Student: On a strand of the DUF3889 domain-containing protein from Paenibacillus beijingensis sits a tyrosine, offering a binder both an aromatic face and a hydroxyl. I have the sequences of this target and a 63-residue minibinder.

Target: MLIWAVPALWAVPSISSAEPSYARFGRIAVKETIAKYGAEVVDYRYDGRFPLPDDMAEERFRLWLRKENREFGVTVHMTIVPSTNRLVSIRWESGTS

Starting binder: MTIEEYIENSEFTEKQKKAFRKLVELYKGGKSYAEIKALAEKFRKQGLGYAADQALAYIKENQ

A model of the two together, with the target as the first chain:
């Protein structure tokens, strides 16, 4: 009758513990933004991954920057290929809203 | 790569360095994943989410 193949199914930690999956894109976003603006990134938020046409997706980050005692925000839009997580392009938008 | 090498090659602010180091040190000190994640979440609420995210990724790569 009952097999000891305990359905200890809930415990699949290794597979679901690859967190945070967006961290690589976050680092790229920060590094590229520093290079573009010559500014320090003092705060950071991940907004999520949003679908785009043609089986593309967008990873979106809001960054708060500081340069010479002035602070300003940008939103980073990173277009990726979801099946491979390949970065295709980066676009910056003024502001964080 | 060691913690210090990672930090020296990073674009972290000084506050971000401290947060990153603390999380990695908890891991090396044998703290549970739950304890590490709880501190990471506390850091996110303090505006240190970049450091928290990078620390968790570093820990994963160095398991």

Tutor: That is the target's Y44, and the site extends from it along the strand and over a neighboring helix and loop. Every structure and outcome here is computed, so statements about binding are predictions, not measurements.

Student: What happens with K37D and R44N in the binder's third helix? K37 has no lasting contact, and R44 only grazes the target's Y22.

Tutor: Predicted affinity decreases sharply. D37 stays clear, while N44 lies against the target's Y46 and hydrogen-bonds to its backbone. The binder repositions, and its Y6 leaves the target's R27. The new contact apparently cannot compensate.

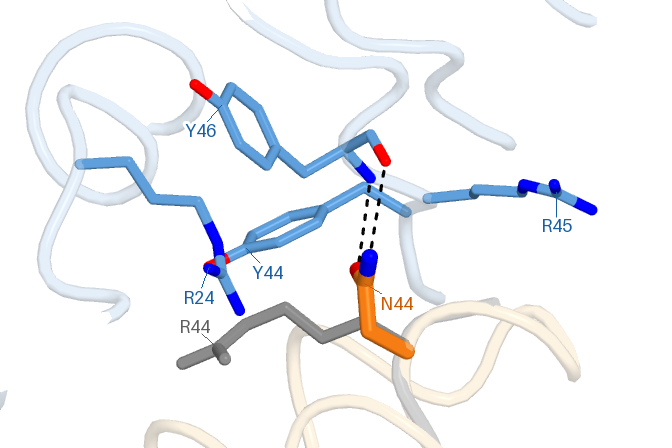
R44N near the target's Y44, R45 and Y46, with the old side chain gray, the new one orange and target residues blue. In every panel, a dashed line is a polar contact in that particular model; the discussion ignores those that don't recur across predictions.

Student: Q16, in the binder's second helix, hydrogen-bonds to the backbone of the target's V41. What about Q16N?

Tutor: It is strongly disfavored by the calculation, and no reliable binding arrangement emerges. Asparagine keeps the amide but is one carbon shorter, so it may not reach the strand.

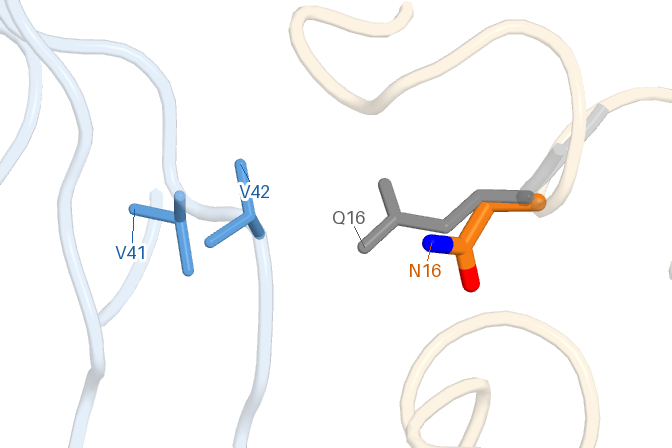
Q16N overlaid on the earlier complex, beside the target's V41 and V42.

Student: And Q16G with Y50L? Y50, in the binder's fourth helix, rests against the target's R27, V30 and Y44.

Tutor: Predicted affinity is far lower, and the binder's placement becomes uncertain. Glycine removes the amide and leucine the broad ring, so either could be responsible.

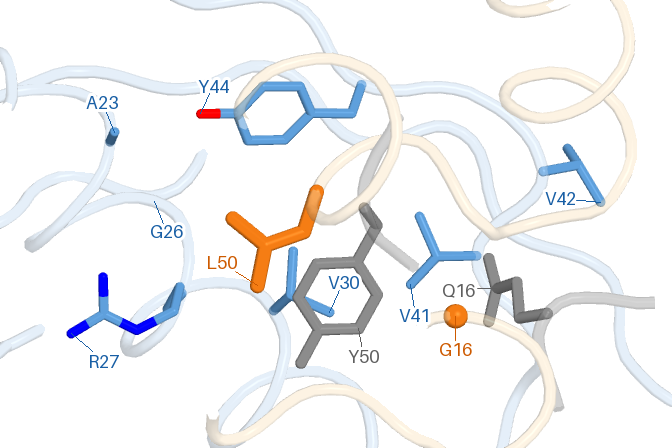
Y50L and Q16G with the target's R27, V30, V41 and Y44.

Student: Suppose Q16G comes with K60D instead. The binder's K60, also in the fourth helix, just brushes the target's E19.

Tutor: This design is predicted to weaken binding, though less severely. G16 loses touch with the target, D60 meets the target's A18, and the binder's E11 gains a salt bridge to the target's K31. Docking evidently remains possible without the glutamine, although its absence probably costs something.

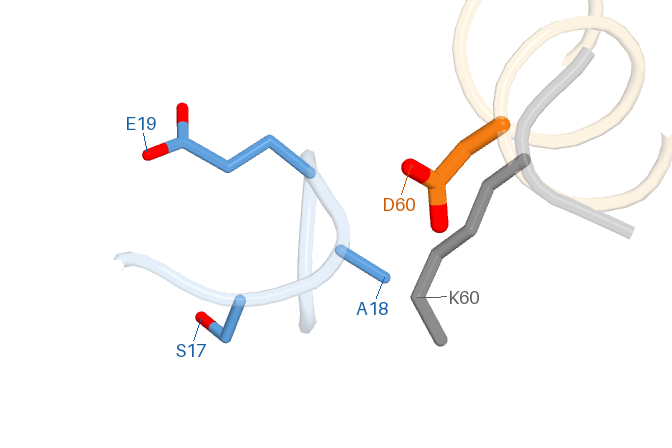
K60D beside the target's S17, A18 and E19.

Student: How about Y50W with D53Y? The binder's D53, a turn beyond Y50, touches the target's P20 and hydrogen-bonds to its Y22 and Y44.

Tutor: The pair is predicted to be highly deleterious. W50 keeps the tyrosine's partners, but Y53 merely leans on the target's Y44, without the hydrogen bonds. The binder moves, and its Y6 and Q54 lose bonds too. The larger rings may crowd the site.

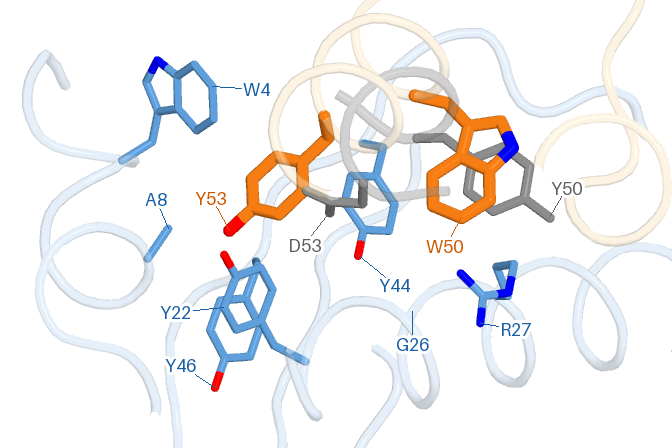
D53Y and Y50W among the target's Y22, R27 and Y44.

Student: What if Y50R alone replaces the ring spanning the target's R27, V30 and Y44?

Tutor: Predicted affinity falls steeply, with no dependable docking. Arginine would bring positive charge near the target's R27 and probably covers that largely nonpolar patch poorly.

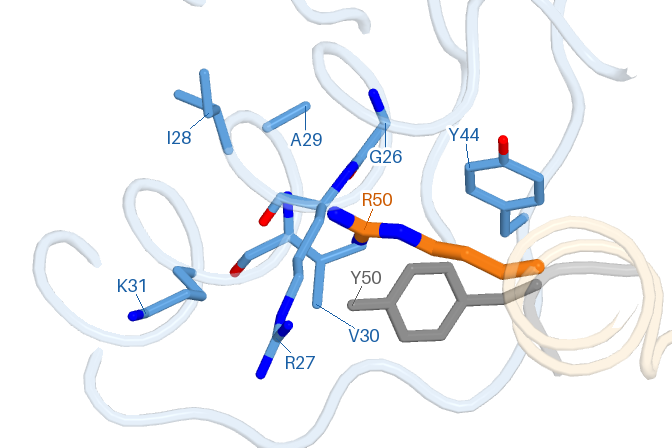
Y50R overlaid on the earlier complex, near the target's R27, V30 and Y44.

Student: And Y50I with D53N, changing both of those neighbors of the target's Y44?

Tutor: The calculation strongly disfavors them and cannot place the binder with confidence. Isoleucine lacks the flat ring, and asparagine trades a charged hydrogen-bond acceptor for a neutral amide. Their effects cannot be separated here.

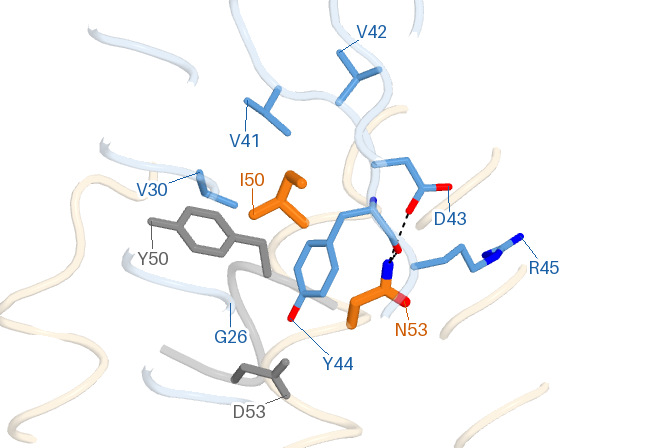
Y50I and D53N with the target's V30, D43 and Y44.

Student: The binder's Q54 lies along the target's R27 and hydrogen-bonds to the backbone of its A23. What do Q54E and K60I do, given K60's faint contact with the target's E19?

Tutor: They are predicted to weaken binding greatly, and no trustworthy complex forms. Glutamate cannot donate a hydrogen bond as glutamine can, though the lost lysine might also matter.

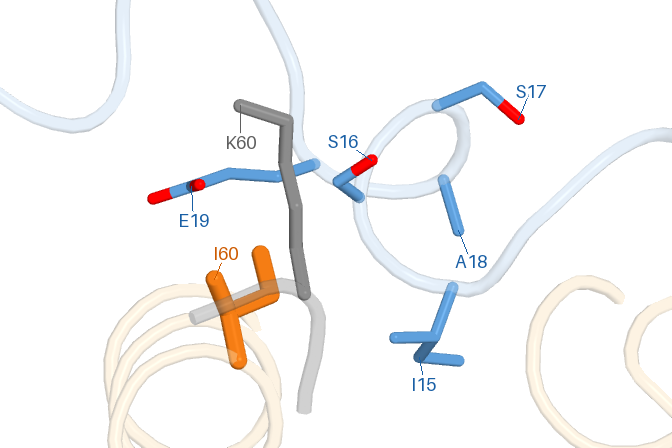
K60I near the target's S16, S17, A18 and E19.

Student: What about Q16R with K60Y, at the binder's contacts with the target's V41 and E19?

Tutor: Predicted affinity is much lower, and the docking is unresolved. Arginine can donate hydrogen bonds but may be too long for the strand edge. The tyrosine's share is unknown.

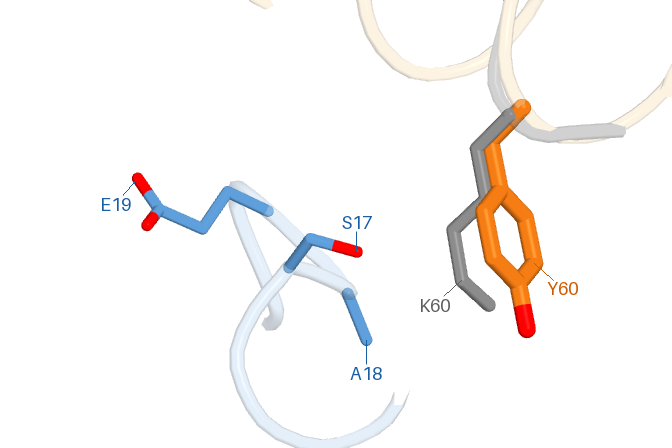
K60Y overlaid on the earlier complex, beside the target's S17, A18 and E19.

Student: D53E keeps the charge of the aspartate that bonds to the target's Y22 and Y44. How does it fare?

Tutor: It is predicted to be very deleterious. E53 touches the target's Y44 but makes neither hydrogen bond. The binder settles differently, its R44 pairing with the target's D43 while its Y6 and Y50 lose contact with the target's R27. One extra carbon seems enough to misplace the carboxylate.

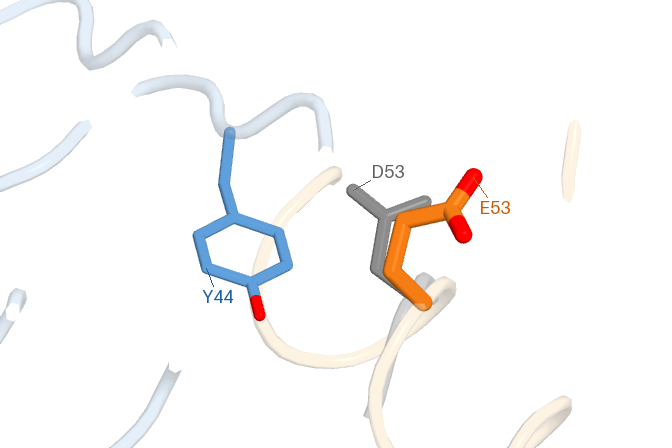
D53E beside the target's Y44, with the old binder overlaid on the new arrangement.

Student: E11, in a binder loop, sits against the target's V30, K31 and I34. What does E11G do?

Tutor: Predicted affinity increases, making this the best design so far, and G11 is carried forward. Glycine only skims the target's V30 and I34. The binder readjusts, losing its Y6 hydrogen bond to the target's R27 and some contact with the target's P20. These contacts do not explain the gain, but perhaps it helps to remove a charge from beside nonpolar side chains, or to let the loop bend more freely.

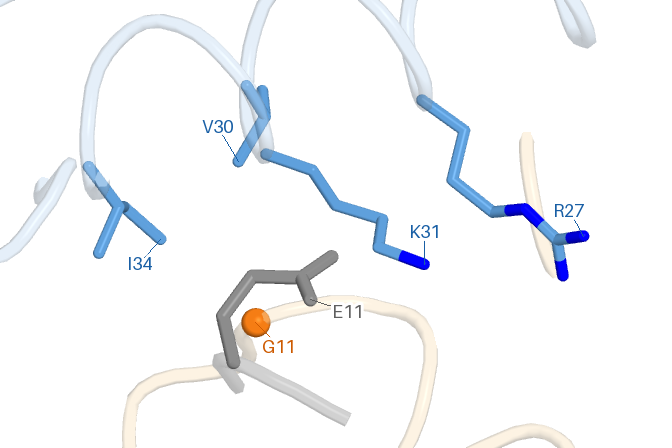
E11G with the target's R27, V30, K31 and I34.

Student: On that background, what about Q54E alone, where the glutamine bonds to the target's A23 backbone?

Tutor: Predicted affinity drops drastically, leaving no credible placement. This substitution is thus sufficient without K60I. A backbone carbonyl probably needs the amide as its donor, and possible attraction to the target's R27 does not make up for it.

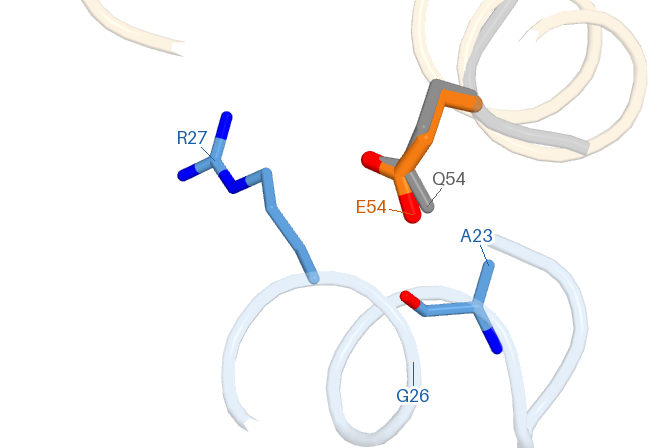
Q54E overlaid on the earlier complex, near the target's A23, G26 and R27.

Student: And E41I with K60M? E41, in the binder's third helix, makes no persistent contact, while K60 now rests on the target's P20.

Tutor: That design is disfavored by the calculation. Neither new side chain holds onto the target, although the binder's Q16 and G49 gain hydrogen bonds to the strand. Losing the proline contact may contribute, but E41I could also be involved.

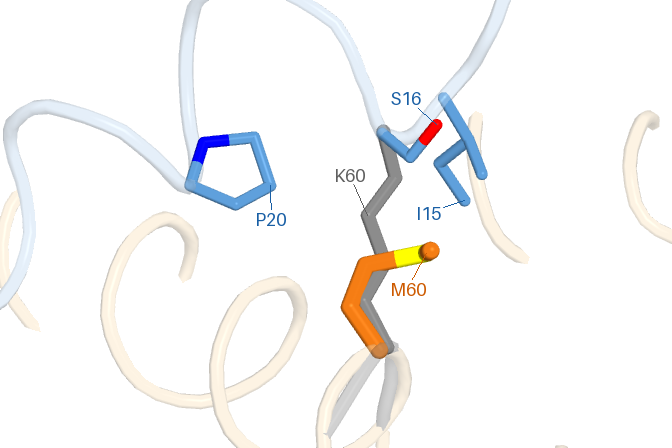
K60M near the target's I15, S16 and P20, with the old binder overlaid on the new arrangement.

Student: What of Q16L with G47Y? Q16 still bonds to the target's V41, and the binder's loop residue G47 lightly touches the target's V42 and D43.

Tutor: Predicted affinity is far lower, with no convincing bound structure. Leucine's side chain cannot hydrogen-bond, and tyrosine may not fit where glycine did.

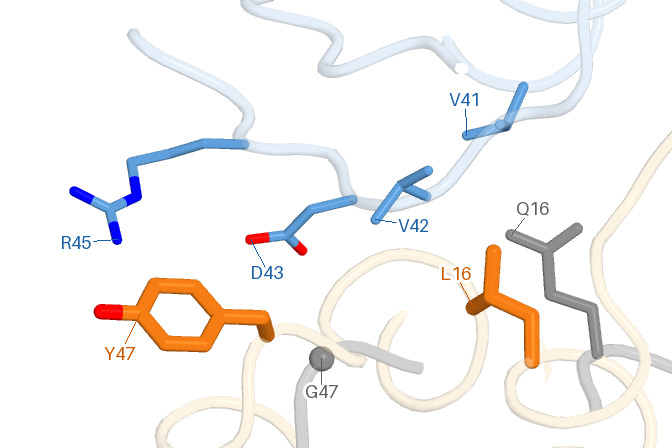
Q16L and G47Y along the target's V41, V42, D43 and R45.

Student: And Q16I by itself, facing that same V41 backbone?

Tutor: It is predicted to weaken binding severely, and the binder's position is again uncertain. A branched hydrocarbon would likely cover the strand's polar backbone without supplying a bonding partner.

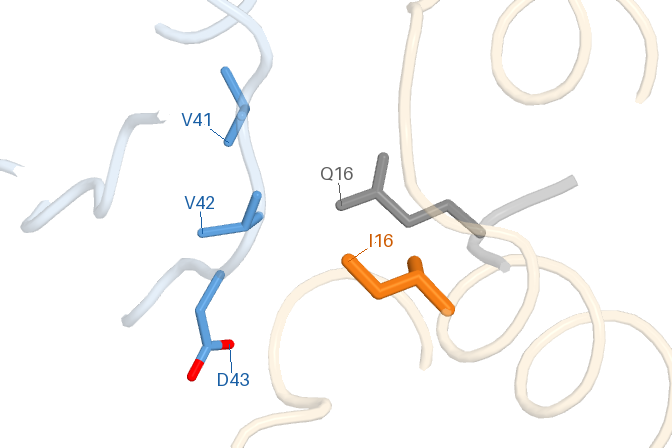
Q16I beside the target's V41, V42 and D43.

Student: How do Y6F and T13N fare? Y6, in the binder's first helix, now only grazes the target's E19 and R27, and loop residue T13 lies against the target's E40.

Tutor: They are predicted to be beneficial, and both stay in the new best design so far. F6 rests against the target's R27, and N13 hydrogen-bonds to its E40. The binder's N9, Q16 and G49 also gain bonds to the target's K31, V42 and D43, respectively. The ring may suit the arginine's flank and the amide the carboxylate, but neither can be credited alone.

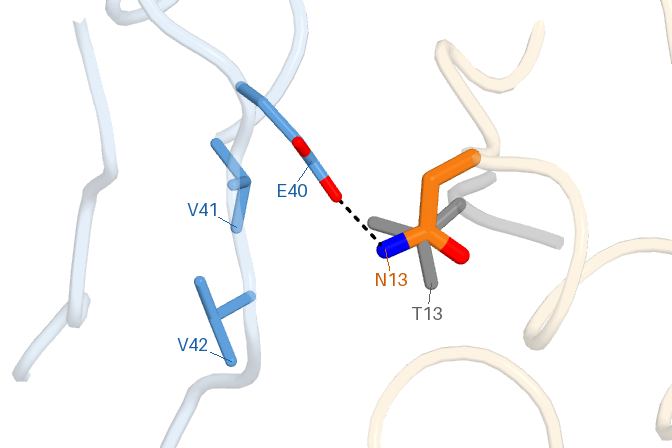
T13N with the target's E40, V41 and V42.

Student: What about N9D with G49H? The binder's N9 hydrogen-bonds to the target's K31, and G49, starting the fourth helix, bonds through its backbone to the target's D43.

Tutor: Predicted affinity is higher, so both join the best design so far. D9 forms salt bridges with the target's R27 and K31. H49 keeps the backbone bond, adds a side-chain bond to the target's D43, and lies across D43, Y44 and R45. The binder's Q54 gives up a bond to the target's R27. Matching charges and covering more strand could both help.

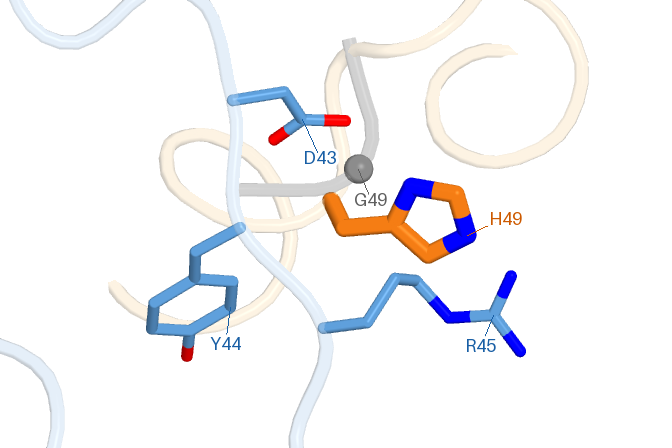
G49H against the target's D43, Y44 and R45.

Student: And Q16V with L48K? Q16 now bonds to the backbone of the target's V41 and V42, and the binder's loop residue L48 uses its own backbone to bond to the target's D43.

Tutor: Predicted affinity decreases greatly. Neither replacement keeps a stable contact. The binder's F12 meets the target's V30 and V41, but the D9 salt bridges and the N13 hydrogen bond disappear. Losing hold of the strand may unsettle the wider interface.

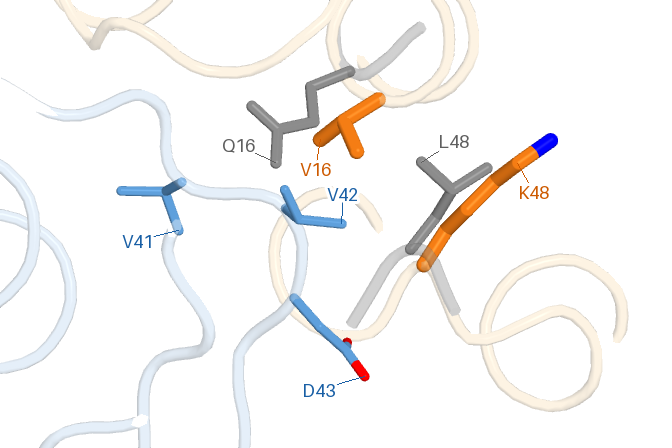
Q16V and L48K beside the target's V41, V42 and D43.

Student: What does K37S do, with the binder's K37 just brushing the target's S16?

Tutor: It is predicted to be neutral and is not kept. S37 skims the target's A18, and the binder's Y33 loses its bond to the backbone of the target's S17. This edge of the interface seems to contribute little.

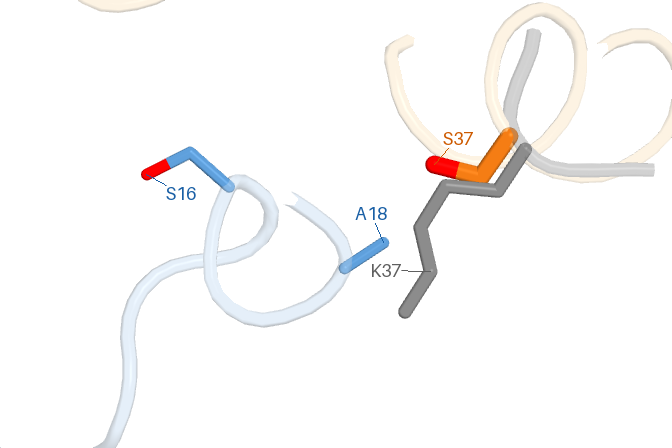
K37S near the target's S16 and A18.

Student: Which design is best overall?

Tutor: The one carrying Y6F, N9D, E11G, T13N and G49H. Its predicted affinity is far higher than the starting binder's, and its interface is modelled with confidence.

Final binder: MTIEEFIEDSGFNEKQKKAFRKLVELYKGGKSYAEIKALAEKFRKQGLHYAADQALAYIKENQ

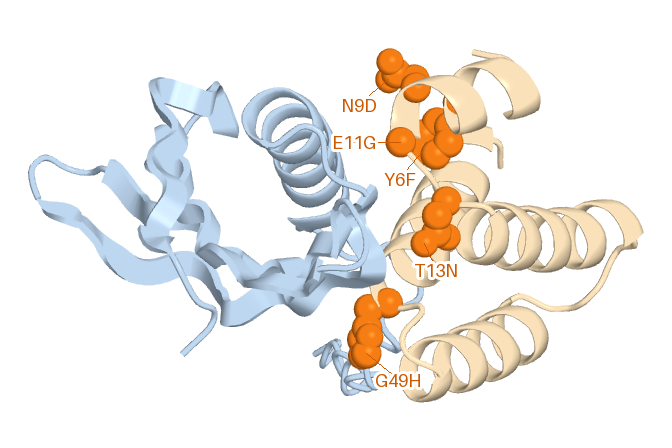
The whole final complex, with the target pale blue, the binder pale orange and side chains that differ from the start as orange spheres.

Student: So what does this target want from a binder?

Tutor: The predictions favor a core of precisely fitting side chains. The binder's Q16 supplies an amide that reaches the backbone of the target's V41 and V42, and its Y50 lays a ring across the target's R27, V30 and Y44. Its D53 offers a short carboxylate to the target's Y22 and Y44, and its Q54 a donor to the target's A23 backbone.

Around that core, they favor glycine at binder position 11. They also favor, with evidence only from paired substitutions, F6 and D9 facing the target's basic R27 and K31, and the polar N13 and H49 facing its acidic E40 and D43. They argue against a shorter or nonpolar side chain at 16, arginine at 50, a longer side chain at 53 and an acid at 54. Even conservative substitutions at these core positions can carry a large predicted cost.